# Reading an antibody interface on J5585_09630

A lysine on a target loop sits between two antibody glutamates and forms a salt bridge with each. It belongs to the putative regulatory protein J5585_09630 from Bacillota, and the binder is an antibody Fv. Every structure and binding outcome here is computed, not measured.

Target sequence: MKFIGIGYGSMVSGDRIIAVCSPESAPVKRMVSDAKDSGRLIDVTCGKKTKAVIVTDSDHIILSALSAESLSEKLDAAEE

Starting Fv: VH: QVQLQQWGAGLLKPSETLSLTCAVYGGSFSDDYWSWIRQPPGKGLEWIGEIDHDGSTNYNPSLKSRVTISVDTSKNQFSLKLSSVTAADTAVYYCAREAEIGPSIAMDNWGQGTLVTVSS VL: DVVMTQSPLSLPVTPGEPASISCRSSQSVLKQQAGYLLDWYLQKPGQSPQLLIYLVSNRASGVPDRFSGSGSGTDFTLKISRVEAEDVGVYYCMQLSQGIHTFGQGTKVEIK

Here is the predicted structure of the unmutated complex.
């Protein structure tokens, strides 16, 4: 199990990530809102703009200040 | 390998607007935050504010009413405007990149500094 | 509003001796899985600041191992095990909270 950095000292297990989404689409915004209302939202942006939404296999939703592209590159490197 | 180069007017009169530009060389202008920090002569560092590629800003609350930071992505540049200057705004002004380092993000590259003097 | 307080503000040292700089936050510094969001910067005479330590204790690239950081909560320390002439300058701690960066007032290290 390999952890990847998702900004400002936060890390997530790469094996537990299902999707890395742009925060801009309506379906993703609804998913974030639902996670917030049910206590499944983890905000690790430290007050910076959310640039990616990470979906985990436990249905926790993580907000990151790193872009989806940057996180995807980290995931690709971690699978080696 | 990223280099920051900054420029702008170094001498102002009270009530004028300070205007500085920082150019980014040798790196992507995408995920990072770009900050302005100042240092009055003989004093410590004061963070002024920051901007990202999309124009999202955070400002030091003590300066927010007078500060505008903007970005020109076509030129890989960002700028600082500080309105209504007084002698208290005399300082060396730095631009800096806030970028990923390990699992964290920090200001790992700084411009050369620009002394701005506001006459009394 | 977070206030970062450094002690001492001036630290004359003899070459080869250790130095210790304290940084105290008015509020608990944010802690993440990799540690507290507390960084140290060094500004050598006539130069721009440079990153020295991130996440309390991690040295930036090229920083000698005589520099070490520690601490938790509100109290943090930077140590130099054997001060060298090139270590003179002003040391600043910094924290991030809710999008706002705050520096300490600085500790000037100089050779006596």
């Amino acid at each position: 199990m390999k952890f990847i950095g998702i900004g400002y000292g936060s890390m997530v297990s790469g094996d537990r990530i299902i999707a890395v989404c742009s925060p801009e689409s309506a379906p993703v915004k609804r998913m974030v809102s639902d996670a917030k209302d049910s206590g499944r939202l983890i905000d690790v942006t430290c007050g910076k703009k959310t640039k990616a939404v990470i979906v985990t296999d436990s249905d926790h939703i993580i907000l990151s200040a790193l872009s989806a592209e940057s996180l995807s590159e980290k995931l690709d490197a971690a699978e080696e | 390998q990223v280099q920051l180069q900054q420029w702008g007017a170094g001498l102002l009169k009270p009530s004028e607007t300070l205007s500085l530009t920082c150019a980014v060389y040798g790196g992507s202008f995408s995920d990072d935050y770009w900050s302005w920090i100042r240092q009055p002569p003989g004093k410590g560092l004061e963070w002024i504010g920051e901007i990202d590629h999309d124009g999202s800003t955070n400002y030091n609350p003590s300066l927010k009413s007078r500060v505008t930071i903007s970005v020109d992505t076509s030129k890989n540049q960002f700028s600082l405007k500080l309105s209504s200057v007084t002698a208290a705004d005399t300082a060396v002004y730095y631009c800096a990149r806030e970028a990923e380092i390990g699992p964290s993000i920090a200001m790992d590259n700084w411009g050369q500094g620009t002394l701005v003097t506001v006459s009394s | 509003d977070v206030v970062m307080t450094q002690s001492p503000l001036s630290l004359p040292v003899t070459p080869g001796e250790p130095a210790s700089i304290s940084c105290r936050s008015s509020q608990s510094v944010l802690k993440q899985q990799a540690g507290y969001l507390l960084d140290w910067y060094l500004q050598k005479p006539g130069q721009s600041p440079q990153l020295l330590i991130y996440l309390v204790s991690n040295r930036a690239s090229g920083v000698p191992d005589r520099f070490s950081g520690s601490g938790s909560g509100t109290d943090f320390t930077l140590k130099i095990s054997r001060v060298e002439a090139e270590d003179v300058g002003v040391y600043y701690c910094m924290q991030l909270s809710q999008g706002i960066h705050t520096f300490g007032q600085g500790t000037k290290v100089e050779i006596k």

Numbering runs sequentially along each chain, without an antibody scheme. Binder residues are marked heavy or light, and unmarked residues are the target's. The lysine is K48, in the C46–K49 loop. The Fv also covers Y8 to M11 and a flank that includes L66, S67 and K74. Each design is built on the best one so far, called the reference, and compared with it.

## The flank and the loop edges

Heavy D31 hydrogen-bonds with K51 and S67, while heavy E100 touches L66 and pairs with K74. What follows from heavy D to L at position 31 and E to V at position 100?

Result: Predicted affinity decreases. Heavy V100 still touches L66, but heavy L31 only grazes the flank. The lost polar contacts probably account for the decline.

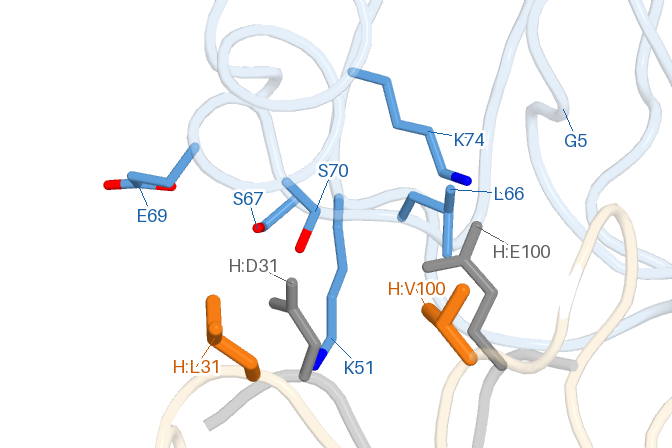
Heavy L31 and V100 appear in orange and the old side chains in gray, with target L66, S67 and K74 in blue. Throughout, dashed lines are the polar contacts of just the one model drawn; the text goes by what most predictions agree on, which may be fewer bonds.

Heavy S104 brushes Y8 and G9, and light Q98 brushes C46 and G47. What about heavy S to A at position 104 with light Q to E at position 98?

Result: Predicted affinity increases, and this design becomes the reference. Both new residues remain marginal, so their contacts do not explain the gain. Light Q32 now meets Y8 and light Q33 rests on M11, suggesting an indirect effect.

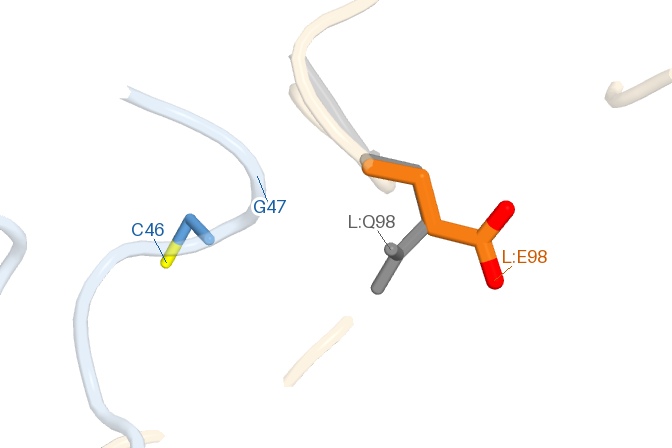
Light Q to E at position 98, beside C46 and G47.

## Around the lysine loop

Light G99 shares a backbone hydrogen bond with C46, and light H101 hydrogen-bonds to K48. How do light G to H at position 99 and H to Y at position 101 fare?

Result: Predicted affinity decreases sharply. Light Y101 still bonds to K48, but the Fv shifts, light H99 trades C46 for G47, and heavy D31 leaves S67. The displacement may matter more than either side chain's chemistry.

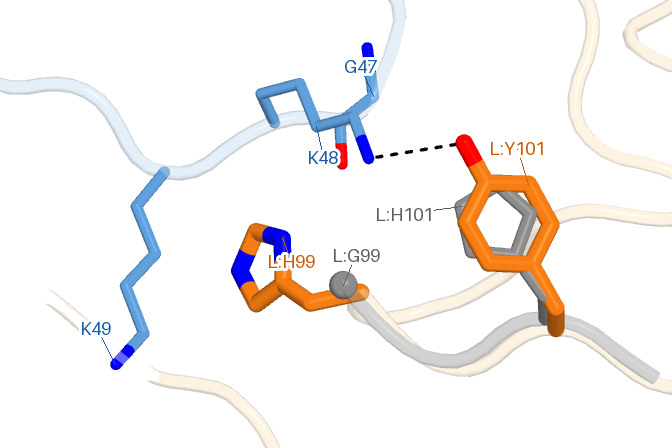
Light H99 and Y101 overlaid with the old residues, near G47, K48 and K49.

Heavy D31 contacts L66, S67 and S70, heavy E98 pairs with K48, light S97 grazes C46, and light G99 bonds to it. What comes of heavy D to I at position 31 and E to F at position 98, plus light S to F at position 97 and G to I at position 99?

Result: The decrease in predicted affinity is large, and no reliable binding geometry emerges. Removing an acidic partner of K48 is one plausible cause.

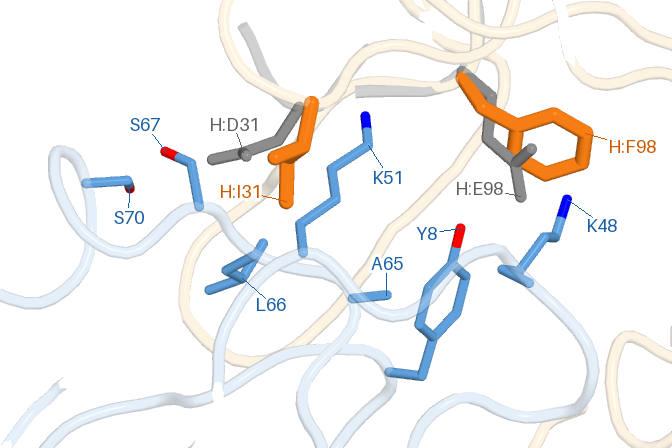
Heavy I31 and F98 overlaid near Y8, K48 and S67.

Heavy S56 touches K49. Light Q32 contacts Y8, G9 and S10, light A34 holds G9, and light H101 bonds to K48. What if heavy S to N at position 56 joins light Q to V at position 32, A to L at position 34 and H to Y at position 101?

Result: Predicted affinity increases, and all four substitutions enter the reference. Heavy N56 stays on K49 and light V32 on G9. Light L34 and Y101 keep their hydrogen bonds while adding contact with M11 and K48, respectively. The extra packing may outweigh hydrogen bonds lost elsewhere, though no substitution earns sole credit.

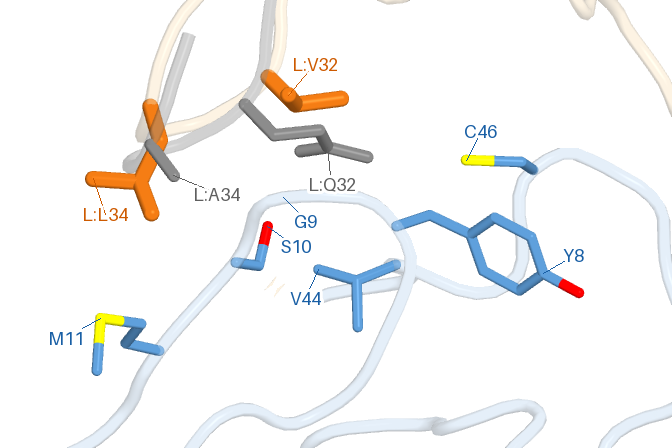
Light V32 and L34 replace glutamine and alanine near G9, S10 and M11.

Light L96 touches Y8, C46 and K48, while light E98 and G99 bond to the C46 backbone. What happens with light L to M at position 96, E to Q at position 98 and G to D at position 99?

Result: Predicted affinity decreases steeply. The Fv docks differently, with light M96 on G47 and K48, and light D99 on K48 and K49. All three positions leave C46, which probably helps align this antibody loop.

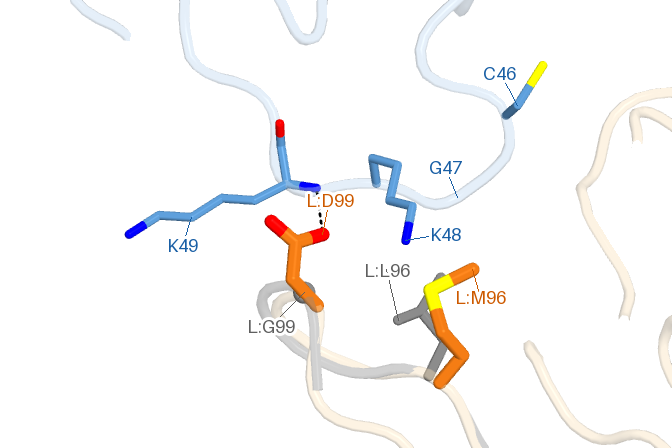
Light M96 and D99 overlaid with the old residues, along C46 to K49.

Heavy N56 touches K49, heavy I105 lies against Y8, and light G99 bonds to C46. How does the Fv respond to heavy N to M at position 56 and I to K at position 105, with light G to I at position 99?

Result: Predicted affinity decreases greatly, and the Fv cannot be placed with confidence. Burying a charge beside Y8 could be costly, as could a branched residue at light 99.

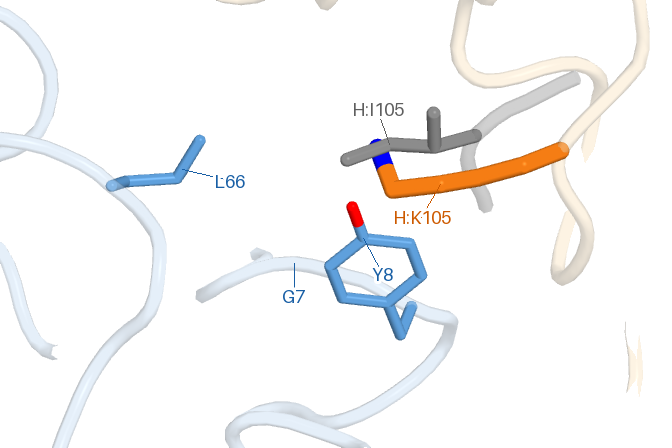
Heavy I to K at position 105, with G7, Y8 and L66.

## Across both target loops

Heavy N56 touches K49, heavy P103 holds G9 and M11, and light Q33 touches S10 and bonds to the M11 backbone. What do heavy N to S at position 56 and P to D at position 103 do alongside light Q to F at position 33?

Result: There is a large decrease in predicted affinity. Heavy D103 pairs with K74, but heavy E100 loses that salt bridge. Light F33 reaches I42 and V44 and gives up the M11 bond. The new contacts seem poor replacements for the old.

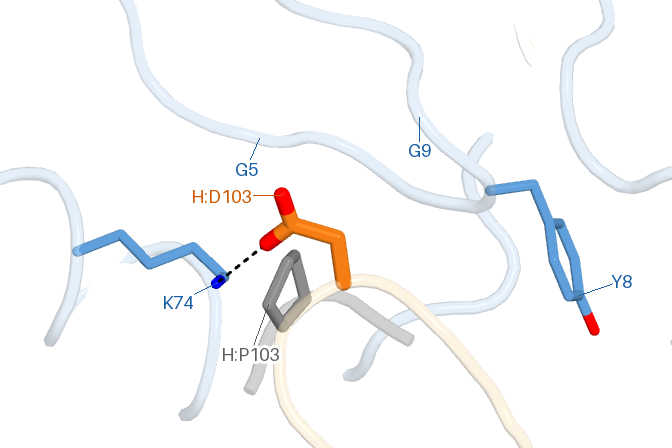
Heavy P to D at position 103, overlaid near G5, Y8 and K74.

Heavy D52 pairs with K51, heavy N58 skims G47 and K48, and light L37 and L96 both touch Y8 and C46. What about heavy D to W at position 52 and N to Y at position 58, with light L to V at position 37 and L to T at position 96?

Result: Predicted affinity decreases sharply, leaving no dependable pose. Shorter light-chain residues may uncover Y8, and tryptophan cannot balance the charge of K51.

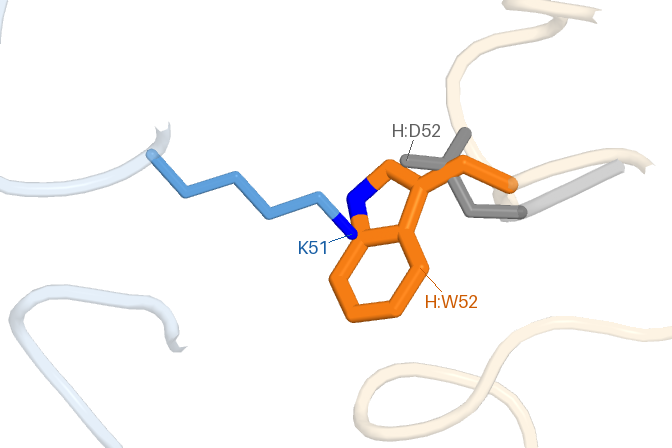
Heavy D to W at position 52, overlaid beside K51.

Heavy D31 now only grazes S67. Heavy P103 holds G9 and M11, heavy I105 touches Y8, and light L30 touches C46. What follows heavy D to A at position 31, P to S at position 103 and I to L at position 105, plus light L to I at position 30?

Result: Predicted affinity decreases by a wide margin. Heavy L105 stays on Y8, but heavy A31 and light I30 lack steady contacts. Heavy S103 bonds to the Y8 and G9 backbone yet leaves M11, suggesting that backbone bonds alone are insufficient.

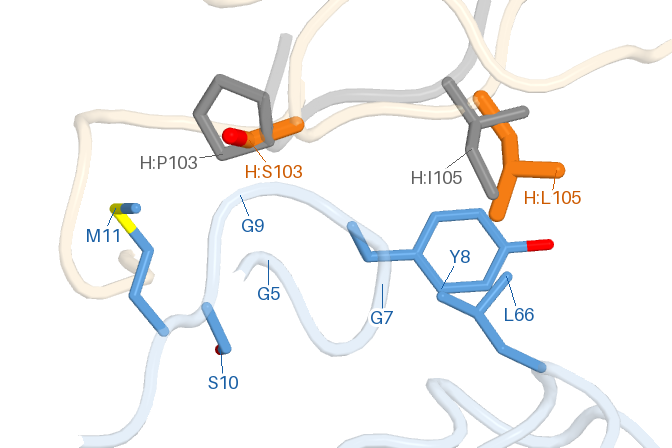
Heavy S103 and L105 replace proline and isoleucine near Y8, G9 and M11.

Heavy E50 pairs with K48, heavy D52 pairs with K51, and heavy A104 brushes G9. How do heavy E to Q at position 50, D to W at position 52 and A to H at position 104 fare?

Result: Predicted affinity decreases. Heavy Q50 hydrogen-bonds to K48, heavy W52 rests on K51, and heavy H104 meets Y8. These contacts apparently fail to repay two lost salt bridges.

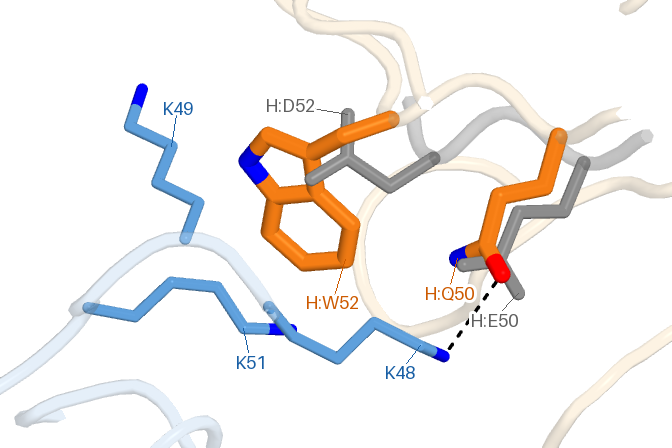
Heavy Q50 and W52 replace the acids near K48 and K51.

Heavy E50 pairs with K48, heavy I105 touches Y8, and light G99 bonds to C46. What if heavy E to W at position 50 and I to V at position 105 accompany light G to D at position 99?

Result: A steep decrease in predicted affinity follows, with no trustworthy placement. Tryptophan may crowd K48 while removing a countercharge, though the other substitutions could contribute.

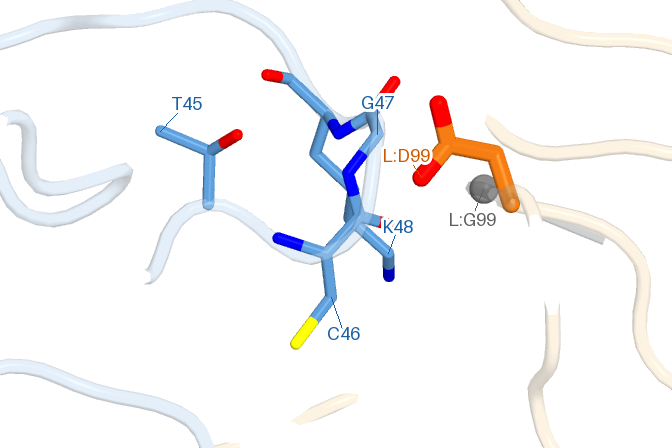
Light G to D at position 99, overlaid near C46, G47 and K48.

Heavy D31 grazes S67, heavy P103 holds G9 and M11, and heavy I105 and light L96 share Y8. What comes of heavy D to N at position 31, P to K at position 103 and I to S at position 105, with light L to M at position 96?

Result: Predicted affinity decreases greatly, and the pose is uncertain. Weaker nonpolar packing around Y8 and M11 is a possible reason.

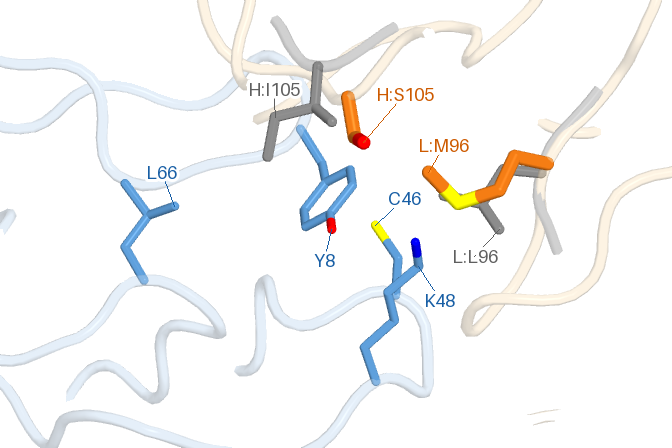
Light M96 and heavy S105 overlaid near Y8, C46 and K48.

Light L30 touches C46, light G99 bonds to its backbone, and light A60 has no lasting target contact. What happens with light L to P at position 30, A to F at position 60 and G to H at position 99?

Result: Predicted affinity increases, making this the reference. Light H99 keeps the C46 bond, adds one to G47, and lies against G47 and K48. Light P30 and F60 make no steady contact but could act indirectly. Light H99 and Y101 now coexist favorably, so their earlier setback probably depends on the surrounding sequence.

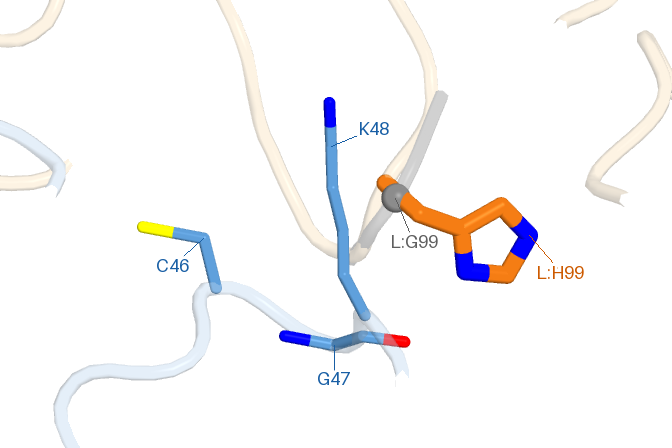
Light G to H at position 99, with C46, G47 and K48.

## From Y8 to M11

Heavy I105, light L37 and light L96 surround Y8, while light L34 holds G9 and M11. What about heavy I to F at position 105, with light L to Q at position 34, L to V at position 37 and L to N at position 96?

Result: Predicted affinity decreases sharply, and no convincing complex forms. Reshaping this nonpolar cluster and adding polar groups probably spoils its fit.

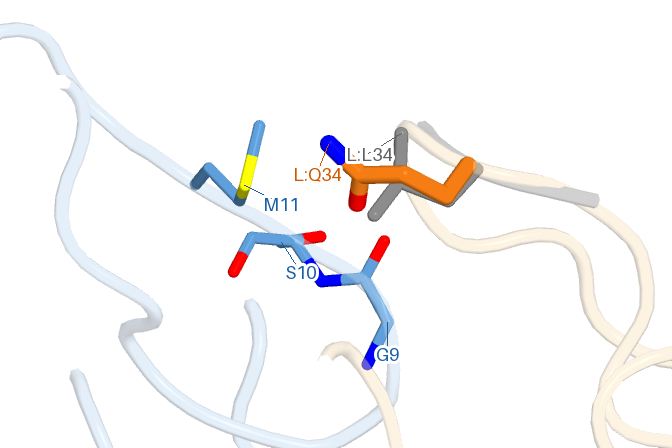
Light L to Q at position 34, overlaid near G9, S10 and M11.

Light L34 covers G9 and M11, and light L37 touches Y8. How does light L to Y at both positions 34 and 37 fare?

Result: Again predicted affinity decreases steeply, without a reliable pose. One or both rings may be too bulky for the space.

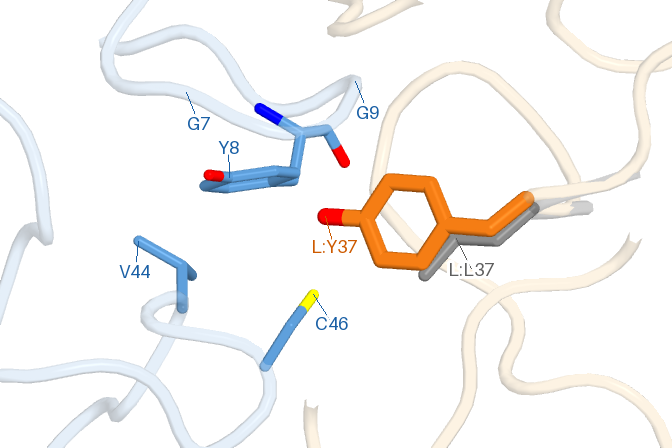
Light L to Y at position 37, overlaid near Y8, G9 and C46.

Heavy P103 holds Y8, G9 and M11, while heavy D108 has no steady contact. Light Q33 bonds to M11, and light H99 spans C46 to K48. What follows heavy P to D at position 103 and D to A at position 108, with light Q to F at position 33 and H to G at position 99?

Result: Predicted affinity decreases. Heavy D103 and light F33 still touch M11, and light G99 keeps C46. Hydrogen bonds to the backbones of Y8, M11 and G47 disappear, which likely contributes.

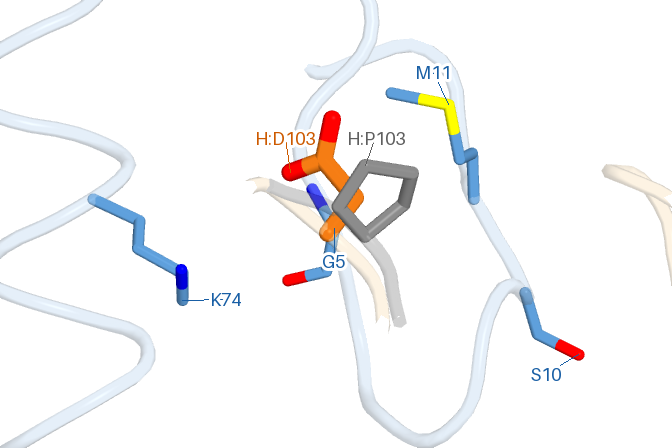
Heavy P to D at position 103, with G5, M11 and K74.

Heavy P103 bonds to Y8 and G9 and touches M11, and light V32 rests on G9. What do heavy P to I at position 103 and light V to R at position 32 do?

Result: The decrease in predicted affinity is large. Both new residues keep G9, but heavy I103 trades Y8 and M11 for G5, and light L34 and L55 stop packing against G9. Losing proline's rigidity or adding arginine's bulk may loosen this patch.

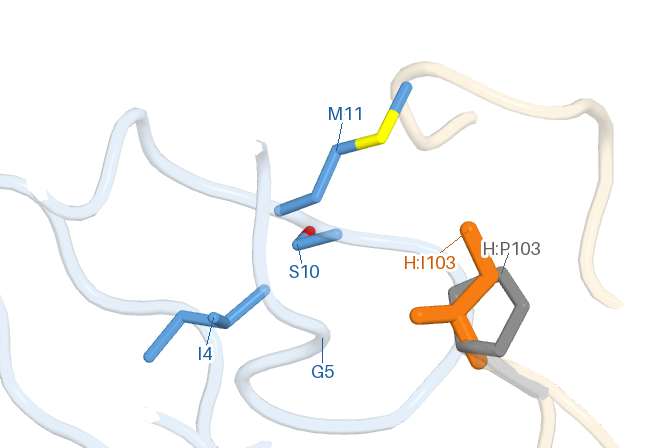
Heavy P to I at position 103, with G5, S10 and M11.

## The whole interface

The best design is the reference that introduces light P30, F60 and H99. It also carries heavy N56 and A104 and light V32, L34, E98 and Y101. Its predicted affinity is far above that of the starting Fv, and its interface is modelled with confidence.

Final Fv: VH: QVQLQQWGAGLLKPSETLSLTCAVYGGSFSDDYWSWIRQPPGKGLEWIGEIDHDGNTNYNPSLKSRVTISVDTSKNQFSLKLSSVTAADTAVYYCAREAEIGPAIAMDNWGQGTLVTVSS VL: DVVMTQSPLSLPVTPGEPASISCRSSQSVPKVQLGYLLDWYLQKPGQSPQLLIYLVSNRFSGVPDRFSGSGSGTDFTLKISRVEAEDVGVYYCMQLSEHIYTFGQGTKVEIK

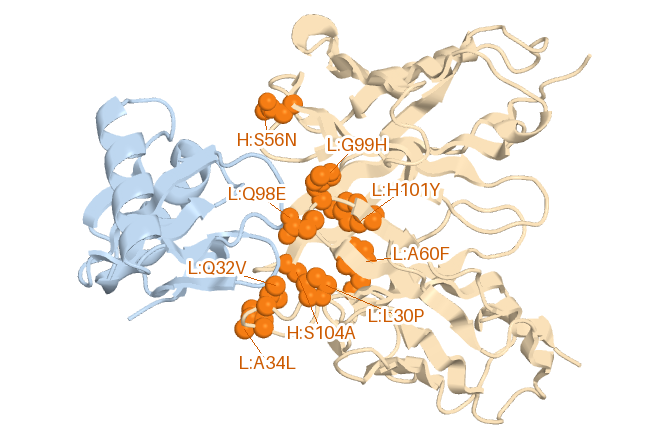
The final complex shows the target in pale blue and the binder in pale orange, with substituted side chains as orange spheres.

Because substitutions come in groups, preferences at single positions are inferences. The predictions favor acids facing the target's lysines: heavy E50 and E98 for K48, heavy D52 for K51, and heavy E100 for K74. Heavy D31 adds hydrogen bonds along the flank.

Around Y8 they favor aliphatic side chains, namely heavy I105 and light L37 and L96. Heavy P103 and light Q33 and L34 combine bonds to the target backbone with packing on M11. In a suitable surrounding sequence, light H99 and Y101 supply rings that both cover the lysine loop and hydrogen-bond to it.

The predictions disfavor designs that neutralize those acids, replace heavy P103, put isoleucine or aspartate at light 99, or make the aliphatic cluster around Y8 smaller, bulkier or polar.